The starting design is a 64-residue minibinder against the CENP-V/GFA domain-containing protein from the fungus *Phlebiopsis gigantea*. Structures and outcomes throughout this document are computed, and no statement about binding should be taken as a laboratory result.

Target sequence: MASTQDPETKTYAGGCHCGRFRFTYPHAPFDDGQHDVCSCNCSICSKQGILWIYVPEDRFGFTRGGFDKLTSYNFNKKVISHYFCSTCGVACACIAGPMNVVAVNVRTLEGVELGNLKLKPFDGKSLP

Starting design: SEEFEREYRAVFLRHYRANAGRFAAFFDEIGASPEEIRLYMRLPFHIIDSVARDEVYRRRAAAQ

Modelled complex:
């Protein structure tokens, strides 16, 4: 019974530190310990301490700024595009190849209880 | 549950099909070898798995 209770949908809001970029998206609550939050071990994710949640592109929306204003950093034959604010340095989002999915840096989201997250490792270090 | 797994597979396949042509075109564009494709595909499969599980979870929550 308790394990079959589905969580309510939330609308998460976040952005960079300086306010140039703000965004929202709906998602099942992932800070209640019931959803996996990705912990990638690749060098850039490790250096930045990034935690990922994945959102279909059509559910993710900027309320201020956009991908065209974020600064991109690409490596590994351009498979992964990391987007950060050039003003305050906050890593906001990542696009993985041609996918219609946004990887959102959980640390940019307001009201998230980081201590309650259920982390799922991803071996990004072994990607070519 | 069996119903969860069936729904999950349907959602996963929908996301995969929506991106499949883009995967092929992208790998051709960057000149990826078959080995590189195999290794790179771990990432989109991981992502689609995550998105599909969230979508099914949310649908079941809305049904209650």
């Amino acid at each position: 019974m308790a394990s079959t209770q589905d969580p309510e949908t939330k609308t998460y809001a976040g952005g960079c530190h300086c306010g140039r970029f703000r965004f929202t998206y709906p998602h099942a609550p992932f800070d209640d310990g019931q959803h996996d939050v990705c912990s990638c071990n690749c060098s850039i994710c490790s250096k930045q301490g990034i935690l990922w949640i994945y959102v279909p592109e059509d559910r993710f929306g900027f309320t201020r700024g956009g991908f065209d204003k974020l600064t991109s950093y690409n490596f590994n034959k351009k498979v992964i595009s990391h987007y950060f604010c050039s003003t305050c340095g906050v890593a906001c989002a990542c696009i993985a190849g041609p996918m219609n999915v946004v990887a959102v840096n959980v640390r940019t989201l307001e009201g998230v209880e980081l201590g309650n997250l259920k982390l799922k490792p991803f071996d990004g270090k072994s990607l070519p | 549950s069996e119903e969860f797994e069936r729904e999950y597979r349907a959602v996963f396949l929908r996301h995969y099909r929506a991106n499949a042509g883009r995967f092929a075109a992208f790998f051709d564009e960057i000149g990826a070898s078959p080995e590189e494709i195999r290794l790179y595909m771990r990432l989109p499969f991981h992502i689609i798995d995550s998105v599909a599980r969230d979508e099914v979870y949310r649908r079941r929550a809305a049904a209650q």

In the modelled complex, the binder lays two helices, joined by a short loop, across a surface built from the target's strands and loops. On helix 1, Arg22, Phe23 and Phe26 meet the target loop at Gly97, Pro98, Met99 and Asn100, and Phe26 also touches Val79. Helix 2 supplies most of the rest. Leu43, His46, Ile47 and Val51 cover a largely nonpolar strand surface that includes the target's Tyr54, Ala96, Val101 and Phe122, while Leu39 and Tyr40 rest on Pro128. Charged and polar contacts ring this core: Glu36 pairs with the target's Lys77, Asp49 with Lys120, Arg42 hydrogen-bonds around Asp123 and Ser126, and Asp54 hydrogen-bonds to the backbone of Ala28. In each trial below, the edited design is compared with the parent, the best design up to that point.

## Trial 1: Arg58→Phe

This edit replaced a charged residue near the end of helix 2 with an aromatic one. Engagement of the target by the Arg58→Phe variant was predicted to persist about unchanged, and the parent stayed the starting design. Arg58 had lain against the target's His27 and Ala28, with its positive charge uncomfortably close to the target's Arg59. Phe58 gave up those contacts and rested on Thr9 instead. Relief from the like charge may have offset the lost contacts.

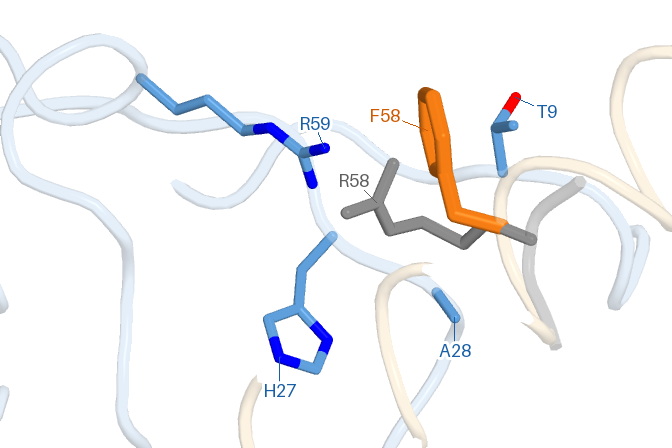
Close-up of Arg58→Phe, with the old side chain in gray, the new one in orange and the target's Thr9, His27, Ala28 and Arg59 in blue. Throughout, dashed lines are the polar contacts of just the one model drawn; the text goes by what most predictions agree on, which may be fewer bonds.

## Trial 2: Leu39→Tyr + Ile47→Asn

Both edits fell on helix 2. For the Leu39→Tyr + Ile47→Asn variant, we'd expect binding to be weaker than the parent's, so neither edit was kept. Tyr39 still packed on the target's Pro128, as Leu39 had. Ile47 had been buried against Tyr54, Met99 and Val101; Asn47 kept the first and last but lost Met99, and Phe23 lost its contact with Pro98. A polar side chain probably suits this greasy patch poorly, though the trial cannot separate the two edits.

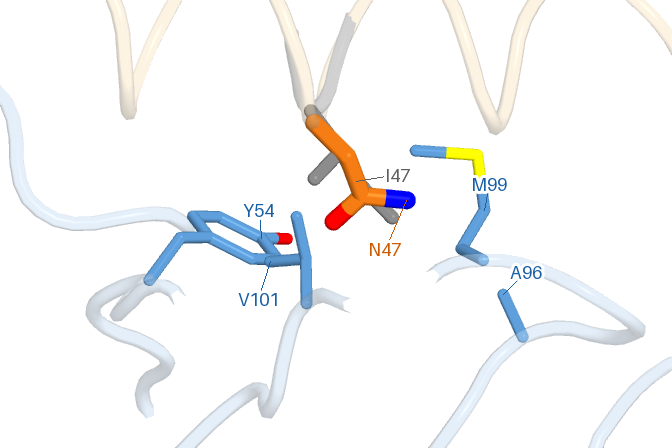
Close-up of Ile47→Asn, with the target's Tyr54, Ala96, Met99 and Val101.

## Trial 3: Ala32→Phe

Position 32 lies in the loop between the helices. With Ala32→Phe on the binder, predicted affinity increased relative to the parent, and the edit was carried forward. Ala32 had made no steady contact with the target. Phe32 reached Lys77, Val79 and Pro128, and Tyr40 gained a hydrogen bond to the backbone of Gly97. The likely benefit is nonpolar surface placed where the binder had offered almost none.

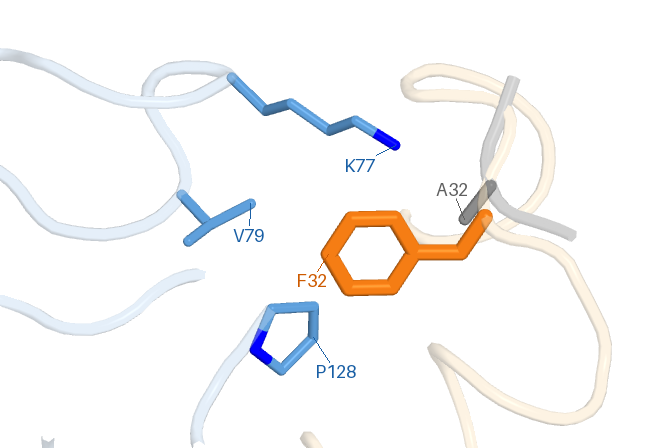
Close-up of Ala32→Phe, with the target's Lys77, Val79 and Pro128.

## Trial 4: Phe23→Val

This edit trimmed an aromatic residue on helix 1. Versus the parent, the Phe23→Val variant is probably the weaker binder by prediction, and it was dropped. Phe23 had packed on the target's Pro98 and Met99; Val23 made only faint contact with either. Tyr40 also lost its hydrogen bond to the Gly97 backbone. Valine is probably too small to cover this part of the loop as phenylalanine does.

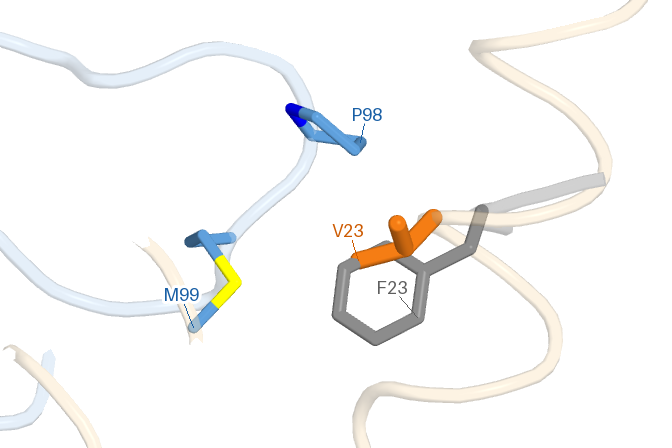
Close-up of Phe23→Val, with the target's Pro98 and Met99.

## Trial 5: Asp54→Pro

Position 54 is in the later part of helix 2. Against the target, the Asp54→Pro variant was predicted to perform far worse than the parent, which was retained. Asp54 had packed on the target's His27 and hydrogen-bonded to the backbone of Ala28. Proline's side chain cannot make that hydrogen bond, and proline tends to disrupt a helix, so both may have contributed. The model gave no trustworthy placement for this variant, so its new contacts cannot be read.

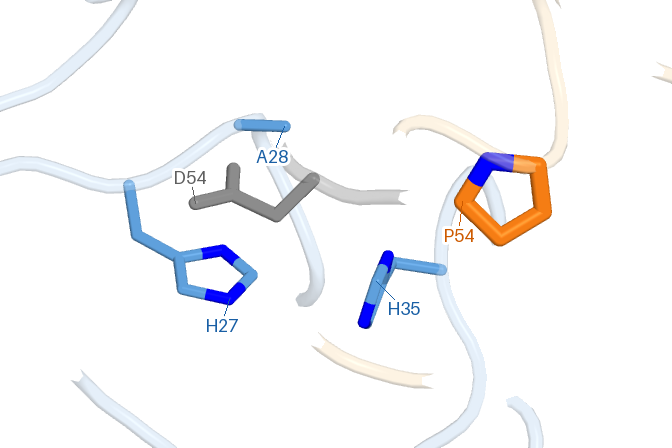
Close-up of Asp54→Pro, the variant laid onto the earlier design's pose, with the target's His27, Ala28 and His35.

## Trial 6: Arg22→Glu

This edit reversed a charge on helix 1. Predicted engagement of the target by the Arg22→Glu variant waned severely, and the parent was unchanged. Arg22 had packed on the target's Pro98 and hydrogen-bonded to its backbone, whereas Glu22 found no steady partner. Tyr40 picked up contacts with Leu127 and Pro128, but Phe32 lost Pro128 and Leu43 lost Leu127. The shorter, oppositely charged side chain apparently could not replace what arginine did here.

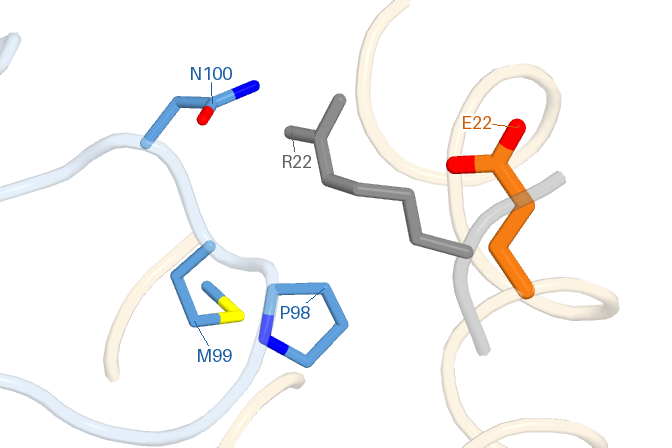
Close-up of Arg22→Glu, with the target's Pro98, Met99 and Asn100.

## Trial 7: His46→Ile

His46 sits mid-helix 2, facing the strand surface. For the His46→Ile variant, we'd expect binding to be roughly on par with the parent's; the parent kept its histidine. His46 had touched the target's Cys38, Tyr54 and Phe122 and hydrogen-bonded to Tyr54. Ile46 kept only Phe122, which Arg42 now touched as well. Isoleucine's nonpolar bulk may partly compensate for the lost hydrogen bond, but the contact list alone would have suggested a loss.

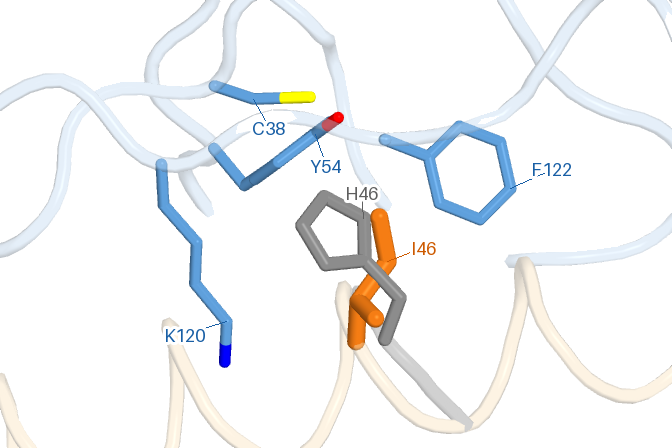
Close-up of His46→Ile, with the target's Cys38, Tyr54, Lys120 and Phe122.

## Trial 8: His46→Trp

The same position now received the largest aromatic side chain. With His46→Trp on the binder, predicted affinity decreased relative to the parent, and the edit was not kept. Trp46 held on to the target's Cys38, Tyr54 and Phe122 and added Lys120, but lost the hydrogen bond to Tyr54. Nearby, Arg42 lost its hydrogen bond to the Asp123 backbone, and Phe32 lost Pro128. Tryptophan may simply be too bulky here, since its own contacts were plentiful.

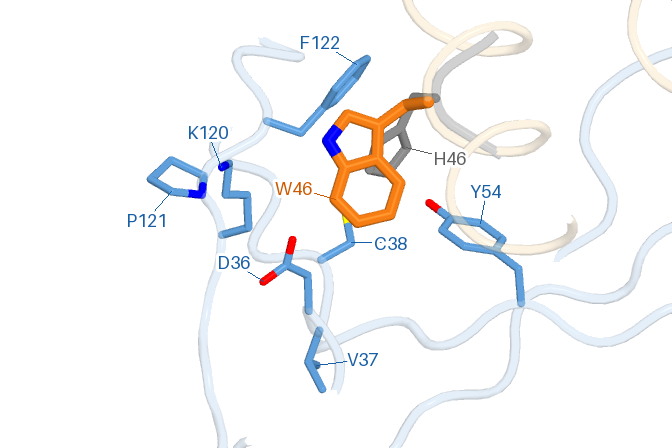
Close-up of His46→Trp, with the target's Asp36, Val37, Cys38, Tyr54, Lys120, Pro121 and Phe122.

## Trial 9: Phe32→Glu

This edit exchanged the loop's aromatic residue for an acidic one. Versus the parent, the Phe32→Glu variant is probably the weaker binder by prediction, so Phe32 remained. Phe32 had packed on the target's Lys77, Val79 and Pro128. Glu32 made no steady contact, not even with the oppositely charged Lys77, and Phe26 lost its contact with Gly97. Nonpolar surface appears to matter more at this position than a chance of charge pairing.

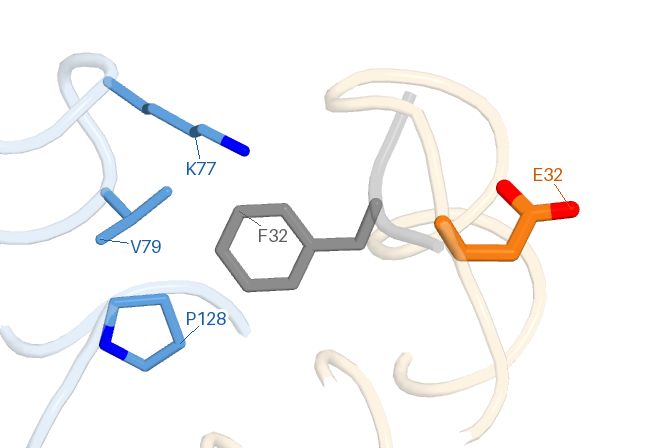
Close-up of Phe32→Glu, with the target's Lys77, Val79 and Pro128.

## Trial 10: His46→Phe

Position 46 was edited again, this time to a mid-sized aromatic residue. Against the target, the His46→Phe variant was predicted to perform worse than the parent, which kept His46. Like Trp46, Phe46 packed on the target's Cys38, Tyr54, Lys120 and Phe122 without the hydrogen bond to Tyr54. Asp49 also came near the like-charged Asp36. That lost bond cannot be the whole story, because Ile46 lacked it too; a large aromatic ring may fit poorly here.

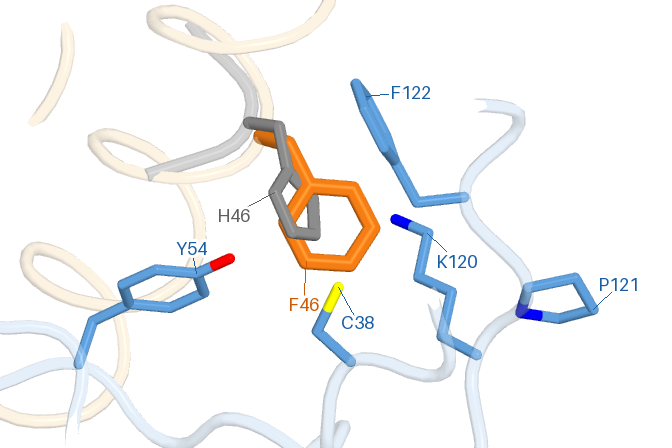
Close-up of His46→Phe, with the target's Cys38, Tyr54, Lys120, Pro121 and Phe122.

## Trial 11: Phe26→Ser + Ile48→Glu

One edit fell on each helix, both replacing nonpolar residues with polar ones. Predicted engagement of the target by the Phe26→Ser + Ile48→Glu variant waned severely, and both were discarded. Phe26 had covered the target's Val79, Gly97 and Pro98; Ser26 kept only Pro98. Ile48 had packed on Met99, and Glu48 made no steady contact. Losing nonpolar surface at two places is the likely cause, but their shares cannot be divided.

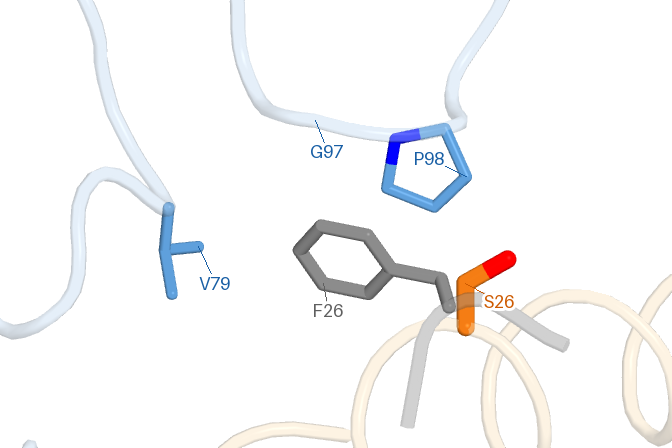
Close-up of Phe26→Ser, with the target's Val79, Gly97 and Pro98.

## Trial 12: Pro44→Tyr

Position 44 is on helix 2, facing the target's 97–99 loop. For the Pro44→Tyr variant, we'd expect binding to be stronger than the parent's, and Tyr44 was carried forward. Pro44 had touched only Met99. Tyr44 packed on Gly97, Pro98 and Met99, and its side chain hydrogen-bonded to the Gly97 backbone. Tyr40 gave up its own bond to that backbone and formed one to Pro128's instead. Tyrosine probably helps by pairing a broad aromatic face with a polar group.

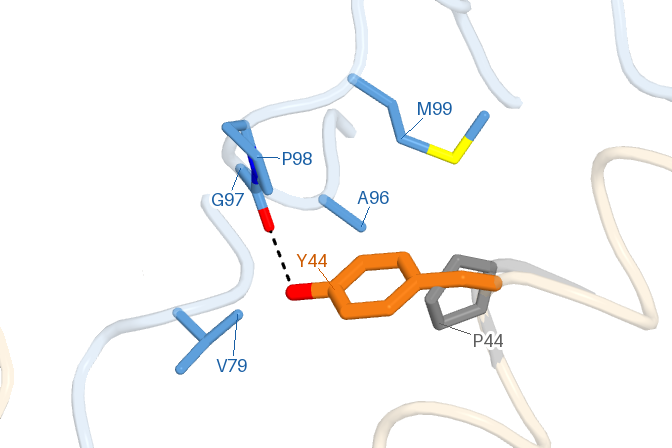
Close-up of Pro44→Tyr, with the target's Val79, Ala96, Gly97, Pro98 and Met99.

## Trial 13: Glu3→Arg + Ile30→Arg

Both edits placed arginine on helix 1. With Glu3→Arg + Ile30→Arg on the binder, predicted affinity increased relative to the parent, and the pair was carried forward. Position 3 made no steady contact with the target before or after. Ile30 had only grazed Lys77, whereas Arg30 hydrogen-bonded to the backbone of Lys78, and Glu36 now packed on Lys77 as well. The new hydrogen bond is a plausible source of the gain, though the edits were never tested apart.

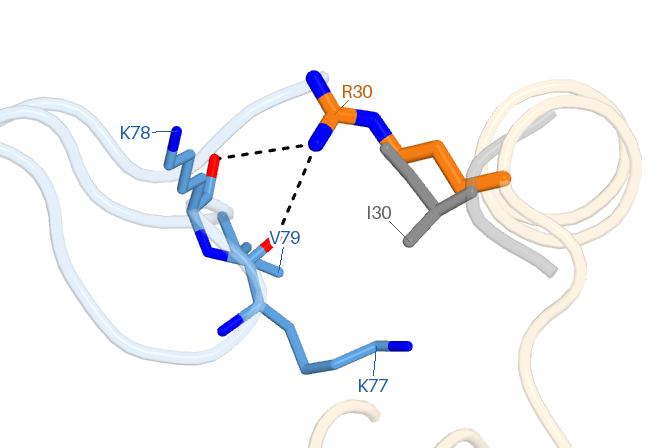
Close-up of Ile30→Arg, with the target's Lys77, Lys78 and Val79.

## Trial 14: Phe32→Val

The loop position was edited once more, to a smaller nonpolar residue. Versus the parent, the Phe32→Val variant is probably an about equally good binder by prediction, and the parent kept Phe32. Phe32 had packed on the target's Lys77 and Val79; Val32 kept only Lys77. Asn19 and Arg22 gained hydrogen bonds to the backbones of Asn100 and Pro98, while Tyr40 lost its bond to Pro128's. Those shifts may have balanced out, with valine still offering some nonpolar surface.

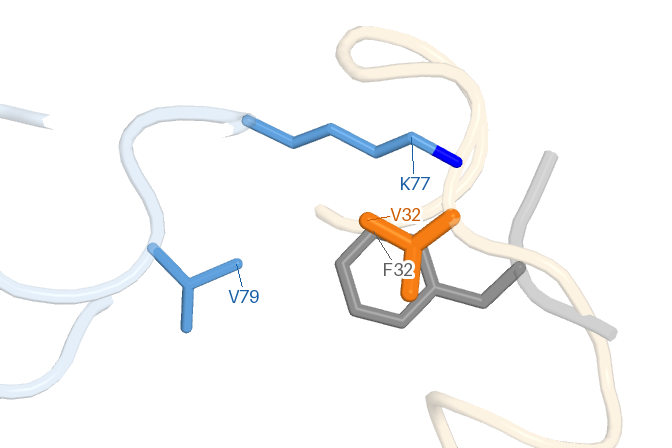
Close-up of Phe32→Val, with the target's Lys77 and Val79.

## Trial 15: Phe23→Val + His46→Phe

This trial combined two edits, one on each helix. Against the target, the Phe23→Val + His46→Phe variant was predicted to perform worse than the parent, and neither edit was kept. Val23 still packed on the target's Pro98 and Met99. Phe46 gained Lys120 but lost the hydrogen bond to Tyr54. Phe26 lost Val79 and Gly97, although Phe27 took up Val79 and Pro98. Valine's smaller surface and the ring at 46 may both have cost something; the trial does not apportion it.

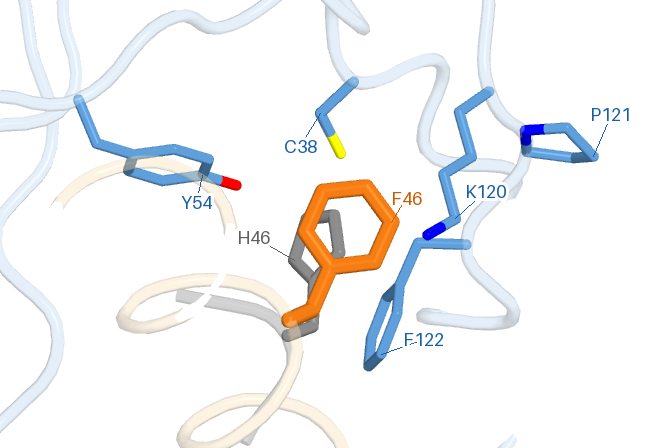
Close-up of His46→Phe, with the target's Cys38, Tyr54, Lys120, Pro121 and Phe122.

## Trial 16: Arg22→Thr + Asp49→Asn

Each of these edits removed a charge, one on each helix. Predicted engagement of the target by the Arg22→Thr + Asp49→Asn variant waned, and the parent stood. Thr22 still packed on the target's Pro98, as Arg22 had. Asp49 had formed a salt bridge with Lys120, while Asn49 scarcely met it. Losing that charge pair is a likely contributor, but the smaller residue at 22 may have mattered too.

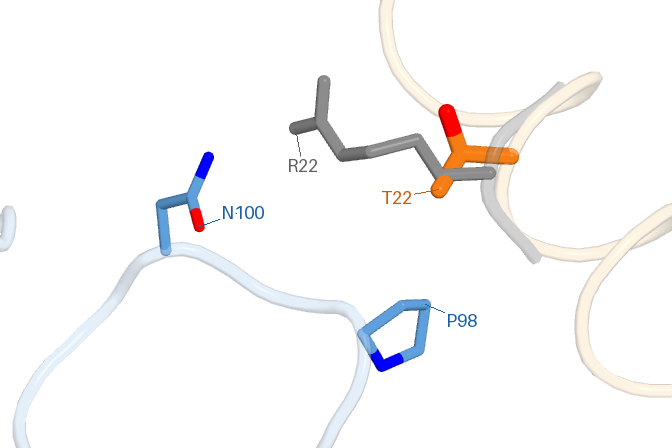
Close-up of Arg22→Thr, with the target's Pro98 and Asn100.

## Trial 17: Ser50→Lys

Ser50 is on helix 2, next to Asp49. For the Ser50→Lys variant, we'd expect binding to be weaker than the parent's, and serine was retained. Ser50 had packed on the target's Tyr54. Lys50 kept that contact and added a salt bridge with Asp36, but Asp49 lost its salt bridge with Lys120. One charge pair was in effect traded for another, and the new one apparently did not repay the cost of the old.

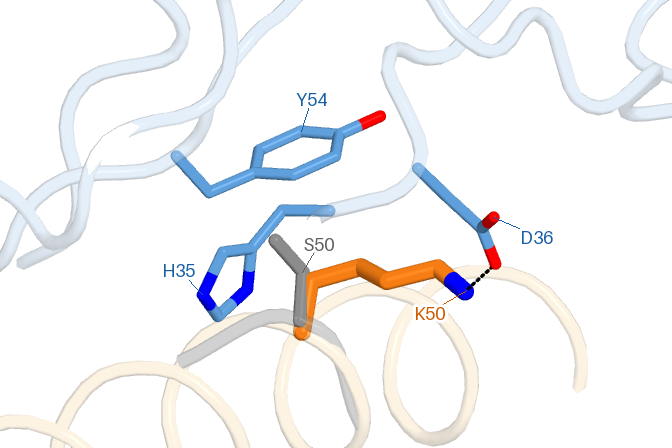
Close-up of Ser50→Lys, with the target's His35, Asp36 and Tyr54.

## The best design and what this target wants

The best design overall is the parent that remained after the last trial. It carries Ala32→Phe, Pro44→Tyr, Glu3→Arg and Ile30→Arg, and it is predicted to bind far better than the starting design.

Final design: SERFEREYRAVFLRHYRANAGRFAAFFDERGFSPEEIRLYMRLYFHIIDSVARDEVYRRRAAAQ

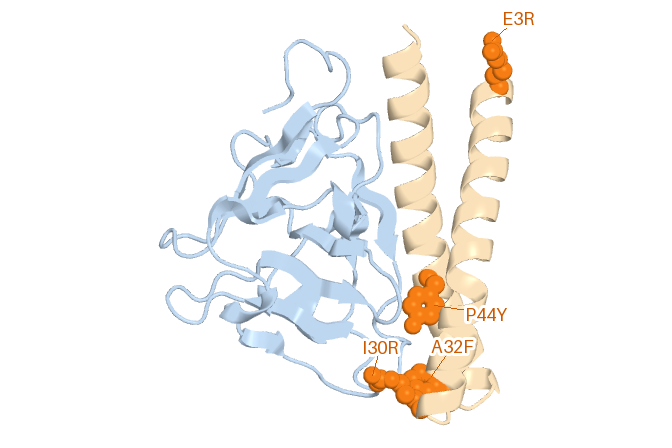
The whole final complex, with the target in pale blue, the binder in pale orange and the side chains that differ from the start shown as orange spheres.

The predictions favor a binder that covers the target's 97–99 loop with nonpolar and aromatic side chains. Phe23 is better left large, and Tyr44 adds both packing and a hydrogen bond to the Gly97 backbone. Phe26, Ile47 and Ile48 are best kept nonpolar, although their polar replacements were tried only in pairs. In the loop between the helices, position 32 wants nonpolar surface: phenylalanine improved on alanine, valine came out about level with phenylalanine, and glutamate was worse.

Around that core, the predictions favor polar groups with definite partners. Arg22 should not become glutamate, and threonine there also looks doubtful, though it was tested only alongside Asp49→Asn. Asp49 is best left paired with Lys120, without a new lysine beside it at position 50. Asp54 should stay, and proline should be kept out of that stretch of helix. Arg30 is promising for its hydrogen bond to the Lys78 backbone, but its credit is shared with Arg3.

Position 46 accepts histidine or isoleucine about equally, while phenylalanine and tryptophan are disfavored despite their many contacts. Position 58 seems tolerant, since phenylalanine matched arginine there in the starting design. The broader lesson is that a longer list of contacts does not guarantee a better prediction: a new side chain must also leave its neighbors' useful contacts in place.